User: The target is the major pollen allergen Bet v 1-D/H.

Target sequence: MVAGVLTQEFTSTVSVDRLWKAGVDDAHNLLPTLLPHIISSIEVLQGSGGPGTLKKFTFTNAETDYKHLTDRVDVYDAPNHIFKHSVIEGGLIGTKLKSYGFEVKVEAAEGGCLIKMKVEYDSIDGGFPTEEEAEKIIGEVVGMTKAVEGHLLANPGAYN

Starting minibinder: MREYTLRLNAASIRRLRRFFDRYMGHLLDLLAAANGGDPEEAAEYREQLFDDFLRSFLSVRVRR

The two are predicted to dock like this:
Amino acid sequence: MVAGVLTQEFTSTVSVDRLWKAGVDDAHNLLPTLLPHIISSIEVLQGSGGPGTLKKFTFTNAETDYKHLTDRVDVYDAPNHIFKHSVIEGGLIGTKLKSYGFEVKVEAAEGGCLIKMKVEYDSIDGGFPTEEEAEKIIGEVVGMTKAVEGHLLANPGAYN
Amino acid sequence: MREYTLRLNAASIRRLRRFFDRYMGHLLDLLAAANGGDPEEAAEYREQLFDDFLRSFLSVRVRR
């Protein structure tokens, strides 16, 4: 088992509140509409957004190595804009990773917000991540976030 | 604990361009068309966003 963390951050001109509402609260509805060529559906299996909420992601049969994953909310801290969730089934579980999860923290910053992202993992073998594997995980996370940001910039009235 | 950053070579940039195009390209094309914008200005904006996307990978830290 090899535990590790990937972290990144970037800024946005979108407000903290809009990014939180679109990217966390409503993401299960919004992402399949923005990225139908990647995400077929996100089904809430139980819960209402707090810790213990389960969501099943079904992917459009594109360039992903897996067809689905089940995600569990671990932390939902709306006042501080901290959201943590873990993949508990599917995805890279059982092939590359024993466990993995994600954290996003959105902080107010001059002109918008600062988005801090973290991927925490326990790999099955000592070889994860290669540079290409890290690029893929980070690219998928950042790509989804950038799609939400793009939607908000194009639709100034959305999620006010 | 040790930290290091990802290196971005030409192959990495090509792979990241594909991710960017998949996640944002179609949406950005629709937004440019809907706003009636100059195609050259839209292309410049897309490249600025891709540069911003690449910069997010310069901040990636790997810790063990």
């Amino acid at each position: 088992m090899v535990a590790g963390v990937l972290t990144q951050e970037f800024t946005s001109t979108v407000s903290v509140d809009r990014l939180w509402k679109a990217g966390v609260d409503d993401a299960h509805n919004l992402l399949p509409t923005l990225l139908p060529h990647i995400i077929s559906s996100i089904e809430v299996l139980q819960g209402s957004g707090g810790p213990g909420t389960l969501k099943k992601f079904t992917f459009t049969n594109a360039e992903t190595d897996y067809k689905h994953l089940t995600d569990r909310v671990d932390v939902y801290d709306a006042p501080n804009h901290i959201f943590k969730h873990s993949v508990i089934e599917g995805g890279l579980i059982g092939t590359k990773l024993k466990s993995y999860g994600f954290e996003v923290k959105v902080e107010a910053a001059e002109g918008g917000c600062l988005i801090k992202m973290k991927v925490e993992y326990d790999s099955i073998d000592g070889g994860f991540p290669t540079e290409e594997e890290a690029e893929k995980i980070i690219g998928e996370v950042v790509g989804m976030t950038k799609a939400v940001e793009g939607h908000l910039l194009a639709n100034p009235g959305a999620y006010n | 604990m040790r930290e290091y950053t990802l290196r971005l070579n030409a192959a990495s940039i090509r792979r990241l361009r594909r991710f960017f195009d998949r996640y944002m390209g179609h949406l950005l094309d629709l937004l440019a068309a809907a706003n009636g914008g100059d195609p050259e200005e839209a292309a410049e904006y897309r490249e600025q966003l891709f540069d911003d996307f690449l910069r997010s990978f310069l901040s990636v830290r790997v810790r063990r």

Advisor: All structures and changes in binding described here are predictions, not measurements.

User: What does Phe57→Met do in the binder's second helix?

Advisor: Predicted binding is about the same, so the starting design remains the parent. Methionine keeps phenylalanine's contacts with the target's Ile138 and Gly139 and also reaches Glu135. Contacts elsewhere come and go, with no clear net benefit.

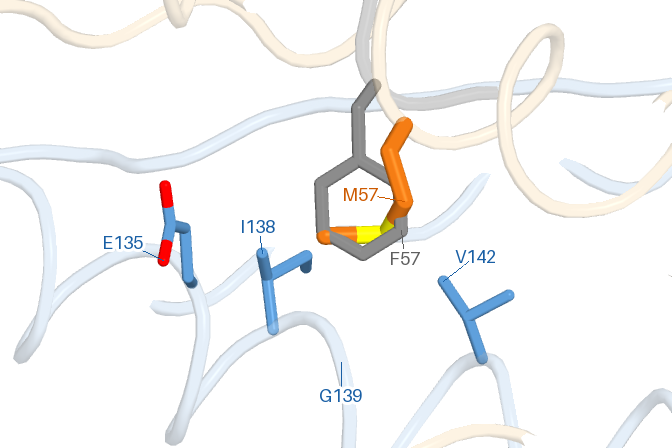
Phe57→Met beside target Glu135, Ile138 and Gly139, with the old side chain gray, the new one orange and target residues blue. In every panel, a dashed line is a polar contact in that particular model; some don't hold up in repeat predictions, and the text doesn't count them.

User: What about Leu27→Phe + Leu30→Arg in the first helix?

Advisor: The pair is expected to enhance affinity, and this variant becomes the parent. Leu27 touches only the target's Gly150, whereas the larger ring also covers Leu34 and Ala147. Leu30 has no stable partner, but arginine hydrogen-bonds to the backbone of target Thr33. Either swap, or both, could supply the gain.

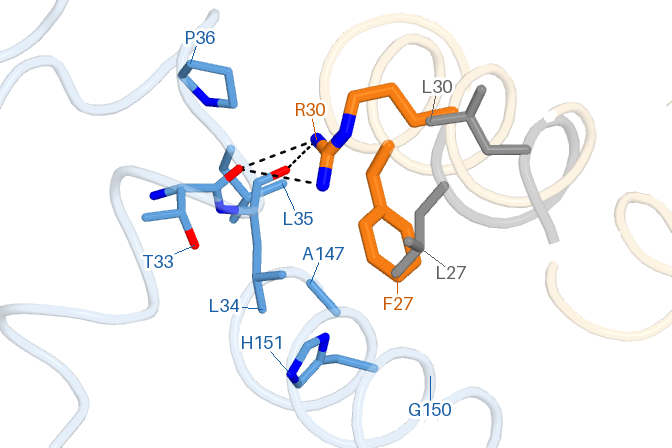
Leu27→Phe + Leu30→Arg with target Thr33, Leu34, Ala147 and Gly150.

User: And Phe57→Trp?

Advisor: It ranks far worse and is dropped. Phenylalanine rests against the target's Glu135, Ile138 and Gly139, while the tryptophan variant cannot be placed reliably. The double ring may be too bulky for this spot.

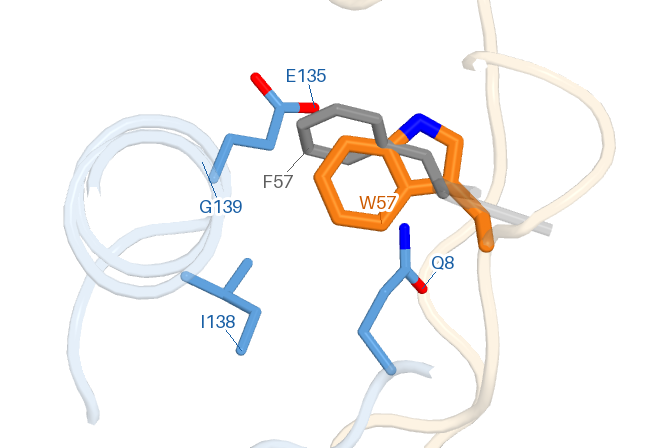
Phe57→Trp with target Gln8, Glu135, Ile138 and Gly139.

User: How does Arg61→Lys fare in the binder's C-terminal strand?

Advisor: Predicted affinity increases greatly, and the swap is carried forward. Both residues pair with the target's Thr7 through a backbone hydrogen bond, and both are positively charged. The contacts do not explain the gain.

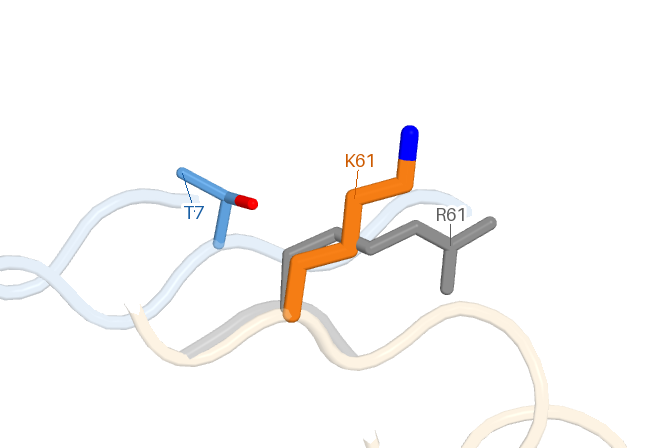
Arg61→Lys beside target Thr7.

User: What happens with Phe19→Asn in the first helix?

Advisor: It is predicted to destabilize the complex strongly, so Phe19 stays. The ring lies across the target's Lys136, Gly139 and Glu140, while asparagine reaches only Gly139. Even charged residues offer hydrocarbon stems to pack against, and a small polar amide probably covers them poorly.

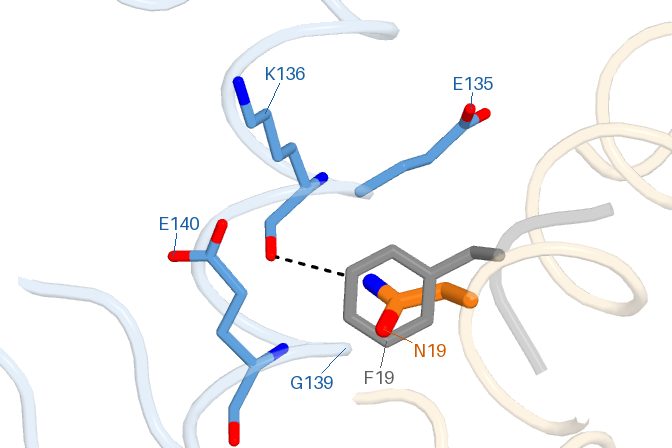
Phe19→Asn with target Lys136, Gly139 and Glu140.

User: And Tyr23→Val, a turn further along?

Advisor: Predicted binding is much weaker, and the parent is kept. Tyrosine nestles among the target's Leu35, Ile38, Glu140, Gly143 and Met144 and hydrogen-bonds to the Glu140 backbone. Valine retains only Leu35, Ile38 and a main-chain hydrogen bond to His37. It seems too short to bridge the target's loop and helix.

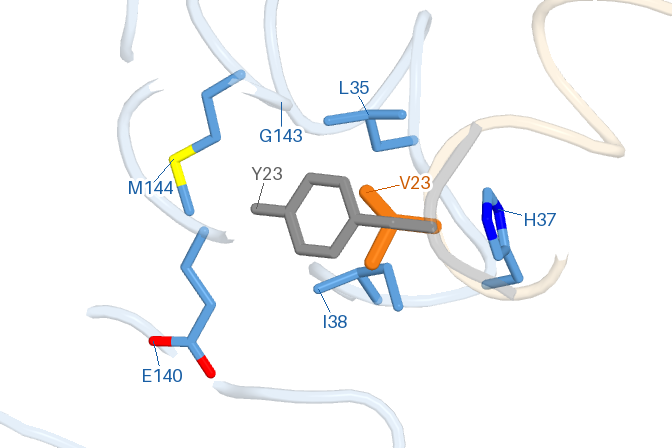
Tyr23→Val among target Leu35, His37, Ile38, Glu140, Gly143 and Met144.

User: What does Leu16→Phe do?

Advisor: This variant ranks far worse and is set aside. Leu16, in the first helix, leans on the target's Glu135, but with phenylalanine no dependable binding arrangement emerges. A rigid ring may not fit where leucine does.

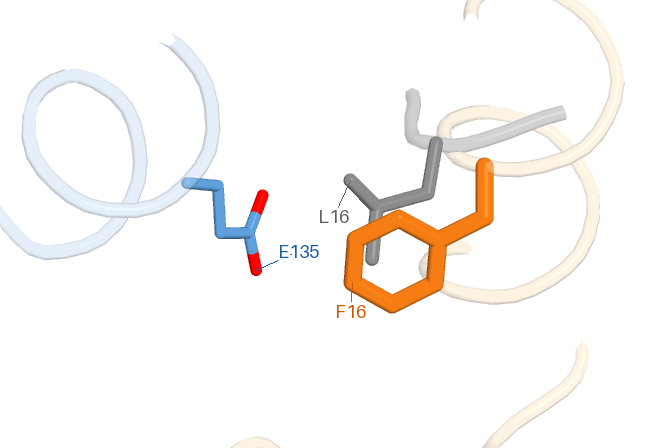
Leu16→Phe beside target Glu135.

User: What about Phe19→Ile + Tyr23→Ile?

Advisor: Predicted affinity is essentially unchanged, so the parent stays. Ile19 holds the target's Lys136 and Gly139 but not Glu140. Ile23 gives up Met144 and the bond to the Glu140 backbone, yet still spans from Leu35 and Ile38 to Glu140 and Gly143. Binder Arg22 also gains a salt bridge to Glu140. Compared with asparagine and valine, this suggests that nonpolar side chains with enough reach can replace the rings, at least as a pair.

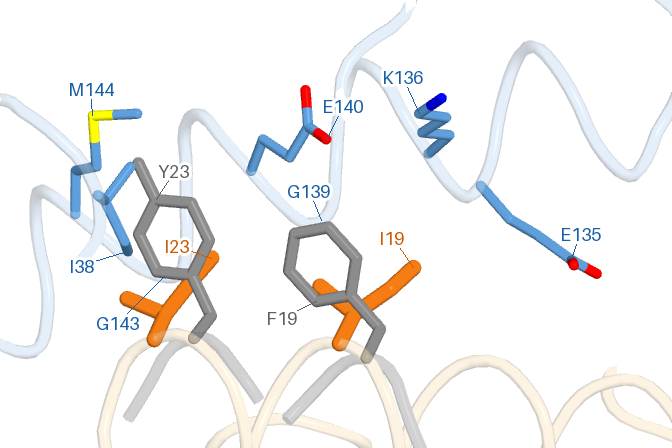
Phe19→Ile + Tyr23→Ile with target Ile38, Lys136, Gly139, Glu140 and Gly143.

User: How does Arg30→Met turn out?

Advisor: It is expected to reduce affinity sharply, and Arg30 is retained. In the current parent, arginine hydrogen-bonds to the backbone of target Leu34 and lies against Pro36. Methionine's side chain cannot donate that bond and finds no lasting contact. Binder Phe27 also loses Leu34 and Ala147, so arginine may help seat this end of the helix.

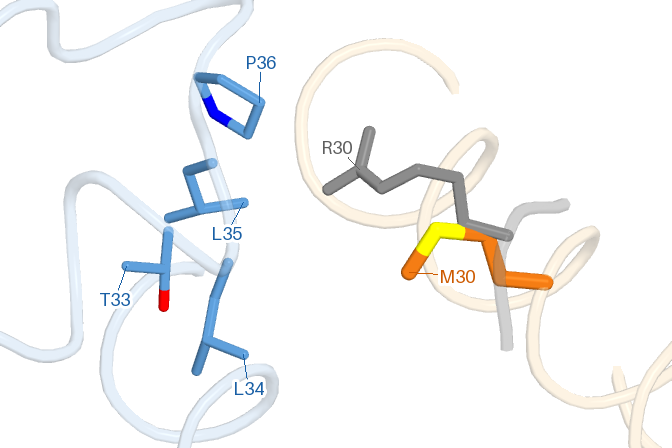
Arg30→Met near target Thr33, Leu34, Leu35 and Pro36.

User: And Arg15→His in the first helix?

Advisor: Predicted affinity decreases steeply, so the swap is discarded. Arginine lies along the target's Glu132 and forms a salt bridge with Glu135, whereas the histidine variant's placement is uncertain. Shorter and mostly uncharged, histidine probably suits this acidic patch poorly.

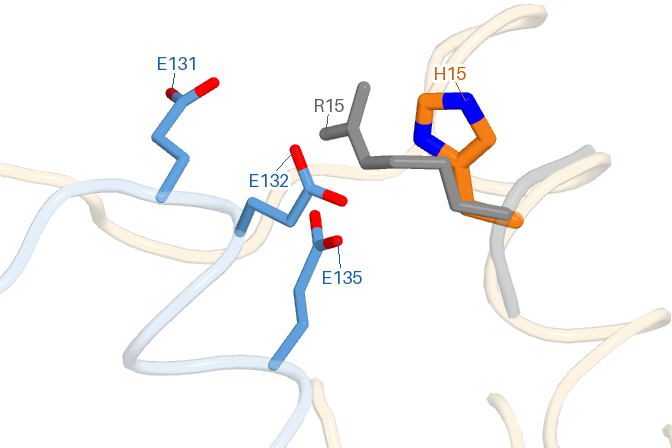
Arg15→His, overlaid on the parent's pose, with target Glu131, Glu132 and Glu135.

User: What does Phe53→Val do in the second helix?

Advisor: It ranks far worse, leaving the parent in place. Phenylalanine covers the target's Gly139 and Val142, while valine only grazes Val142. Glycine leaves a shallow spot on a helix surface, which likely takes a large side chain to fill.

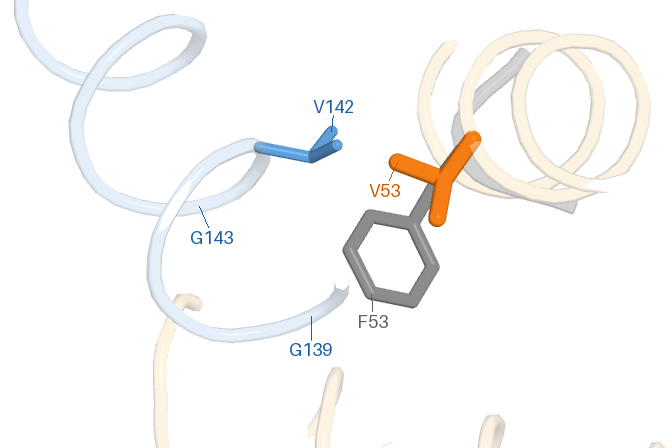
Phe53→Val with target Gly139, Val142 and Gly143.

User: And Phe53→Tyr?

Advisor: Predicted binding is weaker, so Phe53 stays. Tyrosine keeps the same packing and adds a hydrogen bond to the backbone of target Gly139. However, binder Leu16 loses Glu135, and binder Phe19 loses Gly139 and Glu140. Making room for the hydroxyl may disturb the neighboring helix.

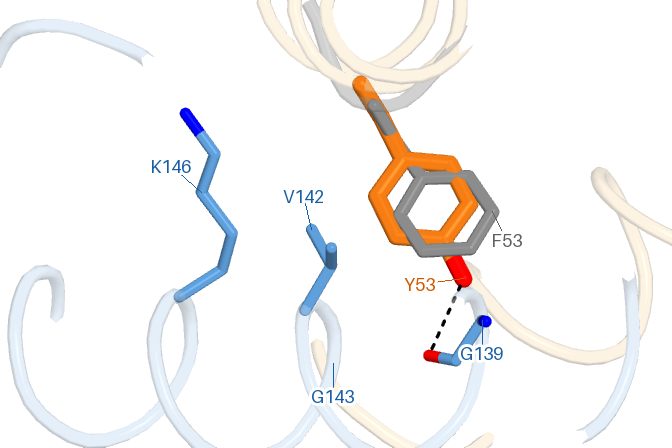
Phe53→Tyr with target Gly139, Val142, Gly143 and Lys146.

User: What about Ser56→Ala in the same helix?

Advisor: The swap is predicted to destabilize the complex and is not kept. Serine touches the target's Phe10 and hydrogen-bonds to Gln8 through both backbone and side chain. Alanine keeps Phe10 and adds Val142, but this apparently does not repay the lost bonds to Gln8.

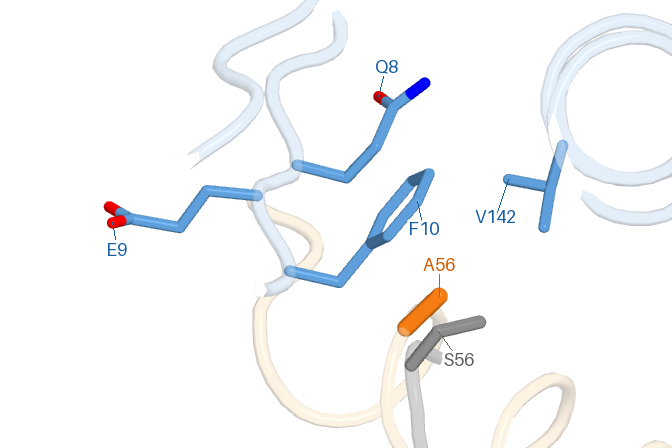
Ser56→Ala with target Gln8, Glu9, Phe10 and Val142.

User: How does Leu6→His fare?

Advisor: Predicted affinity decreases greatly, and Leu6 remains. From its loop, leucine touches the target's Ala134. Histidine instead meets Glu131 and hydrogen-bonds to Glu135, while binder Ser56, Ser59 and Val60 lose their respective contacts with target Phe10, Glu9 and Gln8. Trading a nonpolar contact for a polar one may unsettle the fit along that strand.

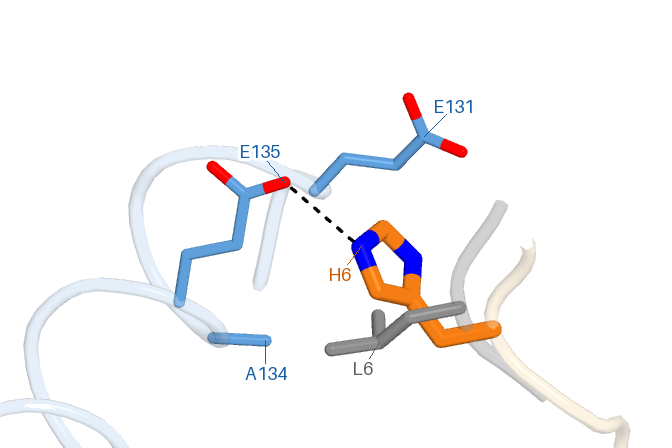
Leu6→His with target Glu131, Ala134 and Glu135.

User: What happens with Phe27→His + Arg30→Lys?

Advisor: Together they are expected to reduce affinity substantially, so neither is kept. His27 retains the target's Leu34 and Ala147 but loses Gly150. Lys30 preserves the charge, yet holds neither the Leu34 backbone nor Pro36. As with methionine, this hints that arginine's long, forked side chain matters, though the two swaps' effects cannot be separated.

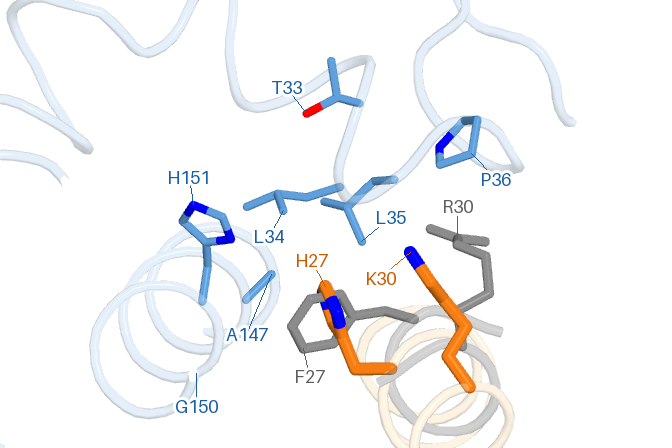
Phe27→His + Arg30→Lys with target Leu34, Pro36, Ala147 and Gly150.

User: And Lys61→Ser?

Advisor: This variant ranks worse, so Lys61 stays. Serine keeps the backbone pairing with target Thr7 and adds a side-chain hydrogen bond to it. Meanwhile, binder Ser56 loses its backbone bond to Gln8, and binder Arg64 its bond to Phe128. Those losses may outweigh the local gain.

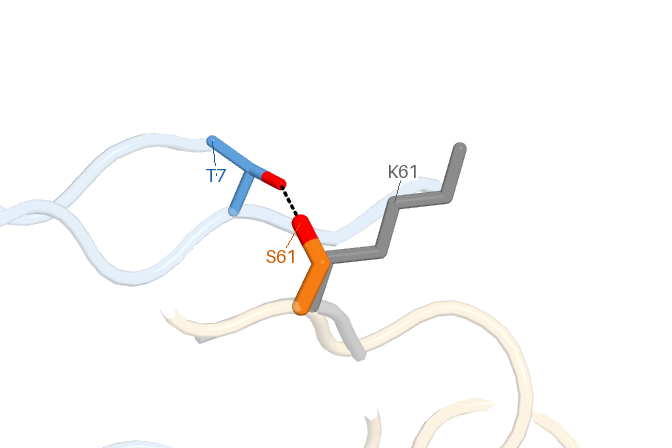
Lys61→Ser beside target Thr7.

User: What does Arg64→Gln do at the binder's C-terminus?

Advisor: It is predicted to stabilize the complex and joins the parent. Arginine hydrogen-bonds to the target backbone at Gly126 and Phe128. Glutamine gives up Gly126, keeps Phe128, bonds to Tyr121 and rests against Val2. Its shorter amide, able to both donate and accept hydrogen bonds, seems to fit this corner better.

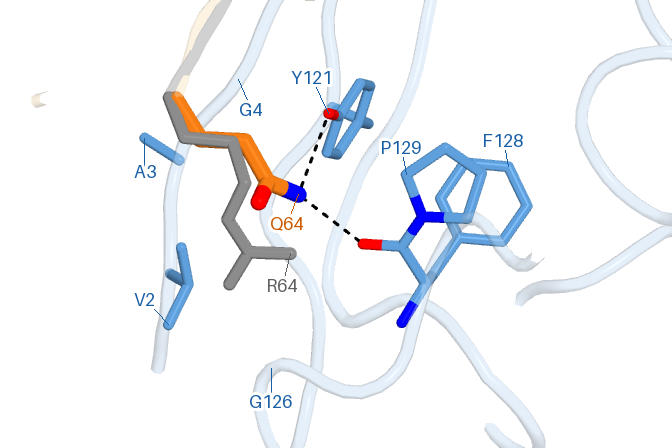
Arg64→Gln with target Val2, Tyr121, Gly126 and Phe128.

User: How does Phe57→Met fare on this parent?

Advisor: Here predicted binding is weaker, and Phe57 is retained. Methionine keeps the target's Glu135 and Ile138 and adds Gly139. Despite some gains elsewhere, binder Arg15 loses a salt bridge to Glu131, Leu31 loses target Ala154, and Ser59 loses its bond to the target's Glu9 backbone. The same swap is neutral in the starting design, so its effect appears to depend on the surrounding sequence.

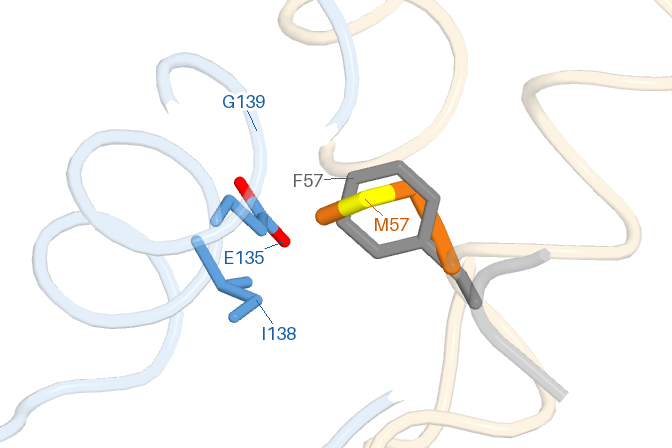
Phe57→Met with target Glu135, Ile138 and Gly139.

User: What about Met24→Leu in the first helix?

Advisor: Predicted affinity increases, making this variant the parent. Methionine touches the target's Gly143, Lys146 and Ala147, and leucine keeps only Gly143 and Ala147. The contacts alone do not explain the improvement, though the less flexible leucine may lose less freedom on binding.

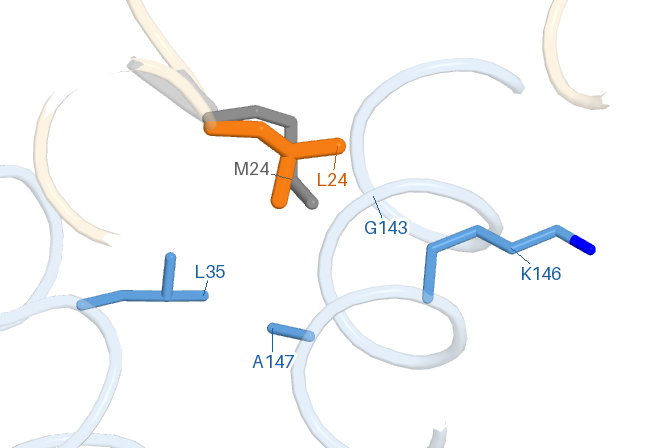
Met24→Leu with target Leu35, Gly143, Lys146 and Ala147.

User: Which design comes out best overall?

Advisor: The one carrying Met24→Leu + Leu27→Phe + Leu30→Arg + Arg61→Lys + Arg64→Gln. It ranks far better than the start, and its interface is predicted with confidence.

Final sequence: MREYTLRLNAASIRRLRRFFDRYLGHFLDRLAAANGGDPEEAAEYREQLFDDFLRSFLSVKVRQ

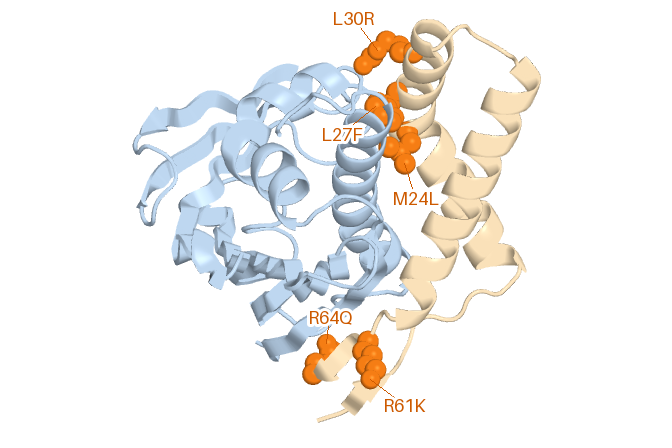
The final complex, with the target pale blue, the binder pale orange and side chains that differ from the start as orange spheres.

User: What does this target want from a binder?

Advisor: The predictions favor a well-fitted nonpolar face along the target helix from Ala134 to Ala154. On the binder, that means leucine at 6, 16 and 24, phenylalanine at 27, 53 and 57, and hydrophobic side chains with enough reach at 19 and 23, where a pair of isoleucines does about as well as phenylalanine and tyrosine.

Around that face, they favor particular polar groups: Arg15 for the target's acidic Glu131, Glu132 and Glu135, Arg30 for its backbone near Thr33, Ser56 for its Gln8, and Gln64 for its Tyr121 and Phe128. Binder positions 61 and 63 pair backbone to backbone with target Thr7 and Val5, and lysine is preferred at 61 for reasons that remain unclear.

The predictions disfavor small side chains at 19, 23 and 53, extra bulk at 16 and 57, and replacing the arginines at 15 and 30. They also caution against adding a hydrogen bond at the expense of nearby contacts, since His6, Tyr53 and Ser61 each bring a new bond to the target and still rank worse.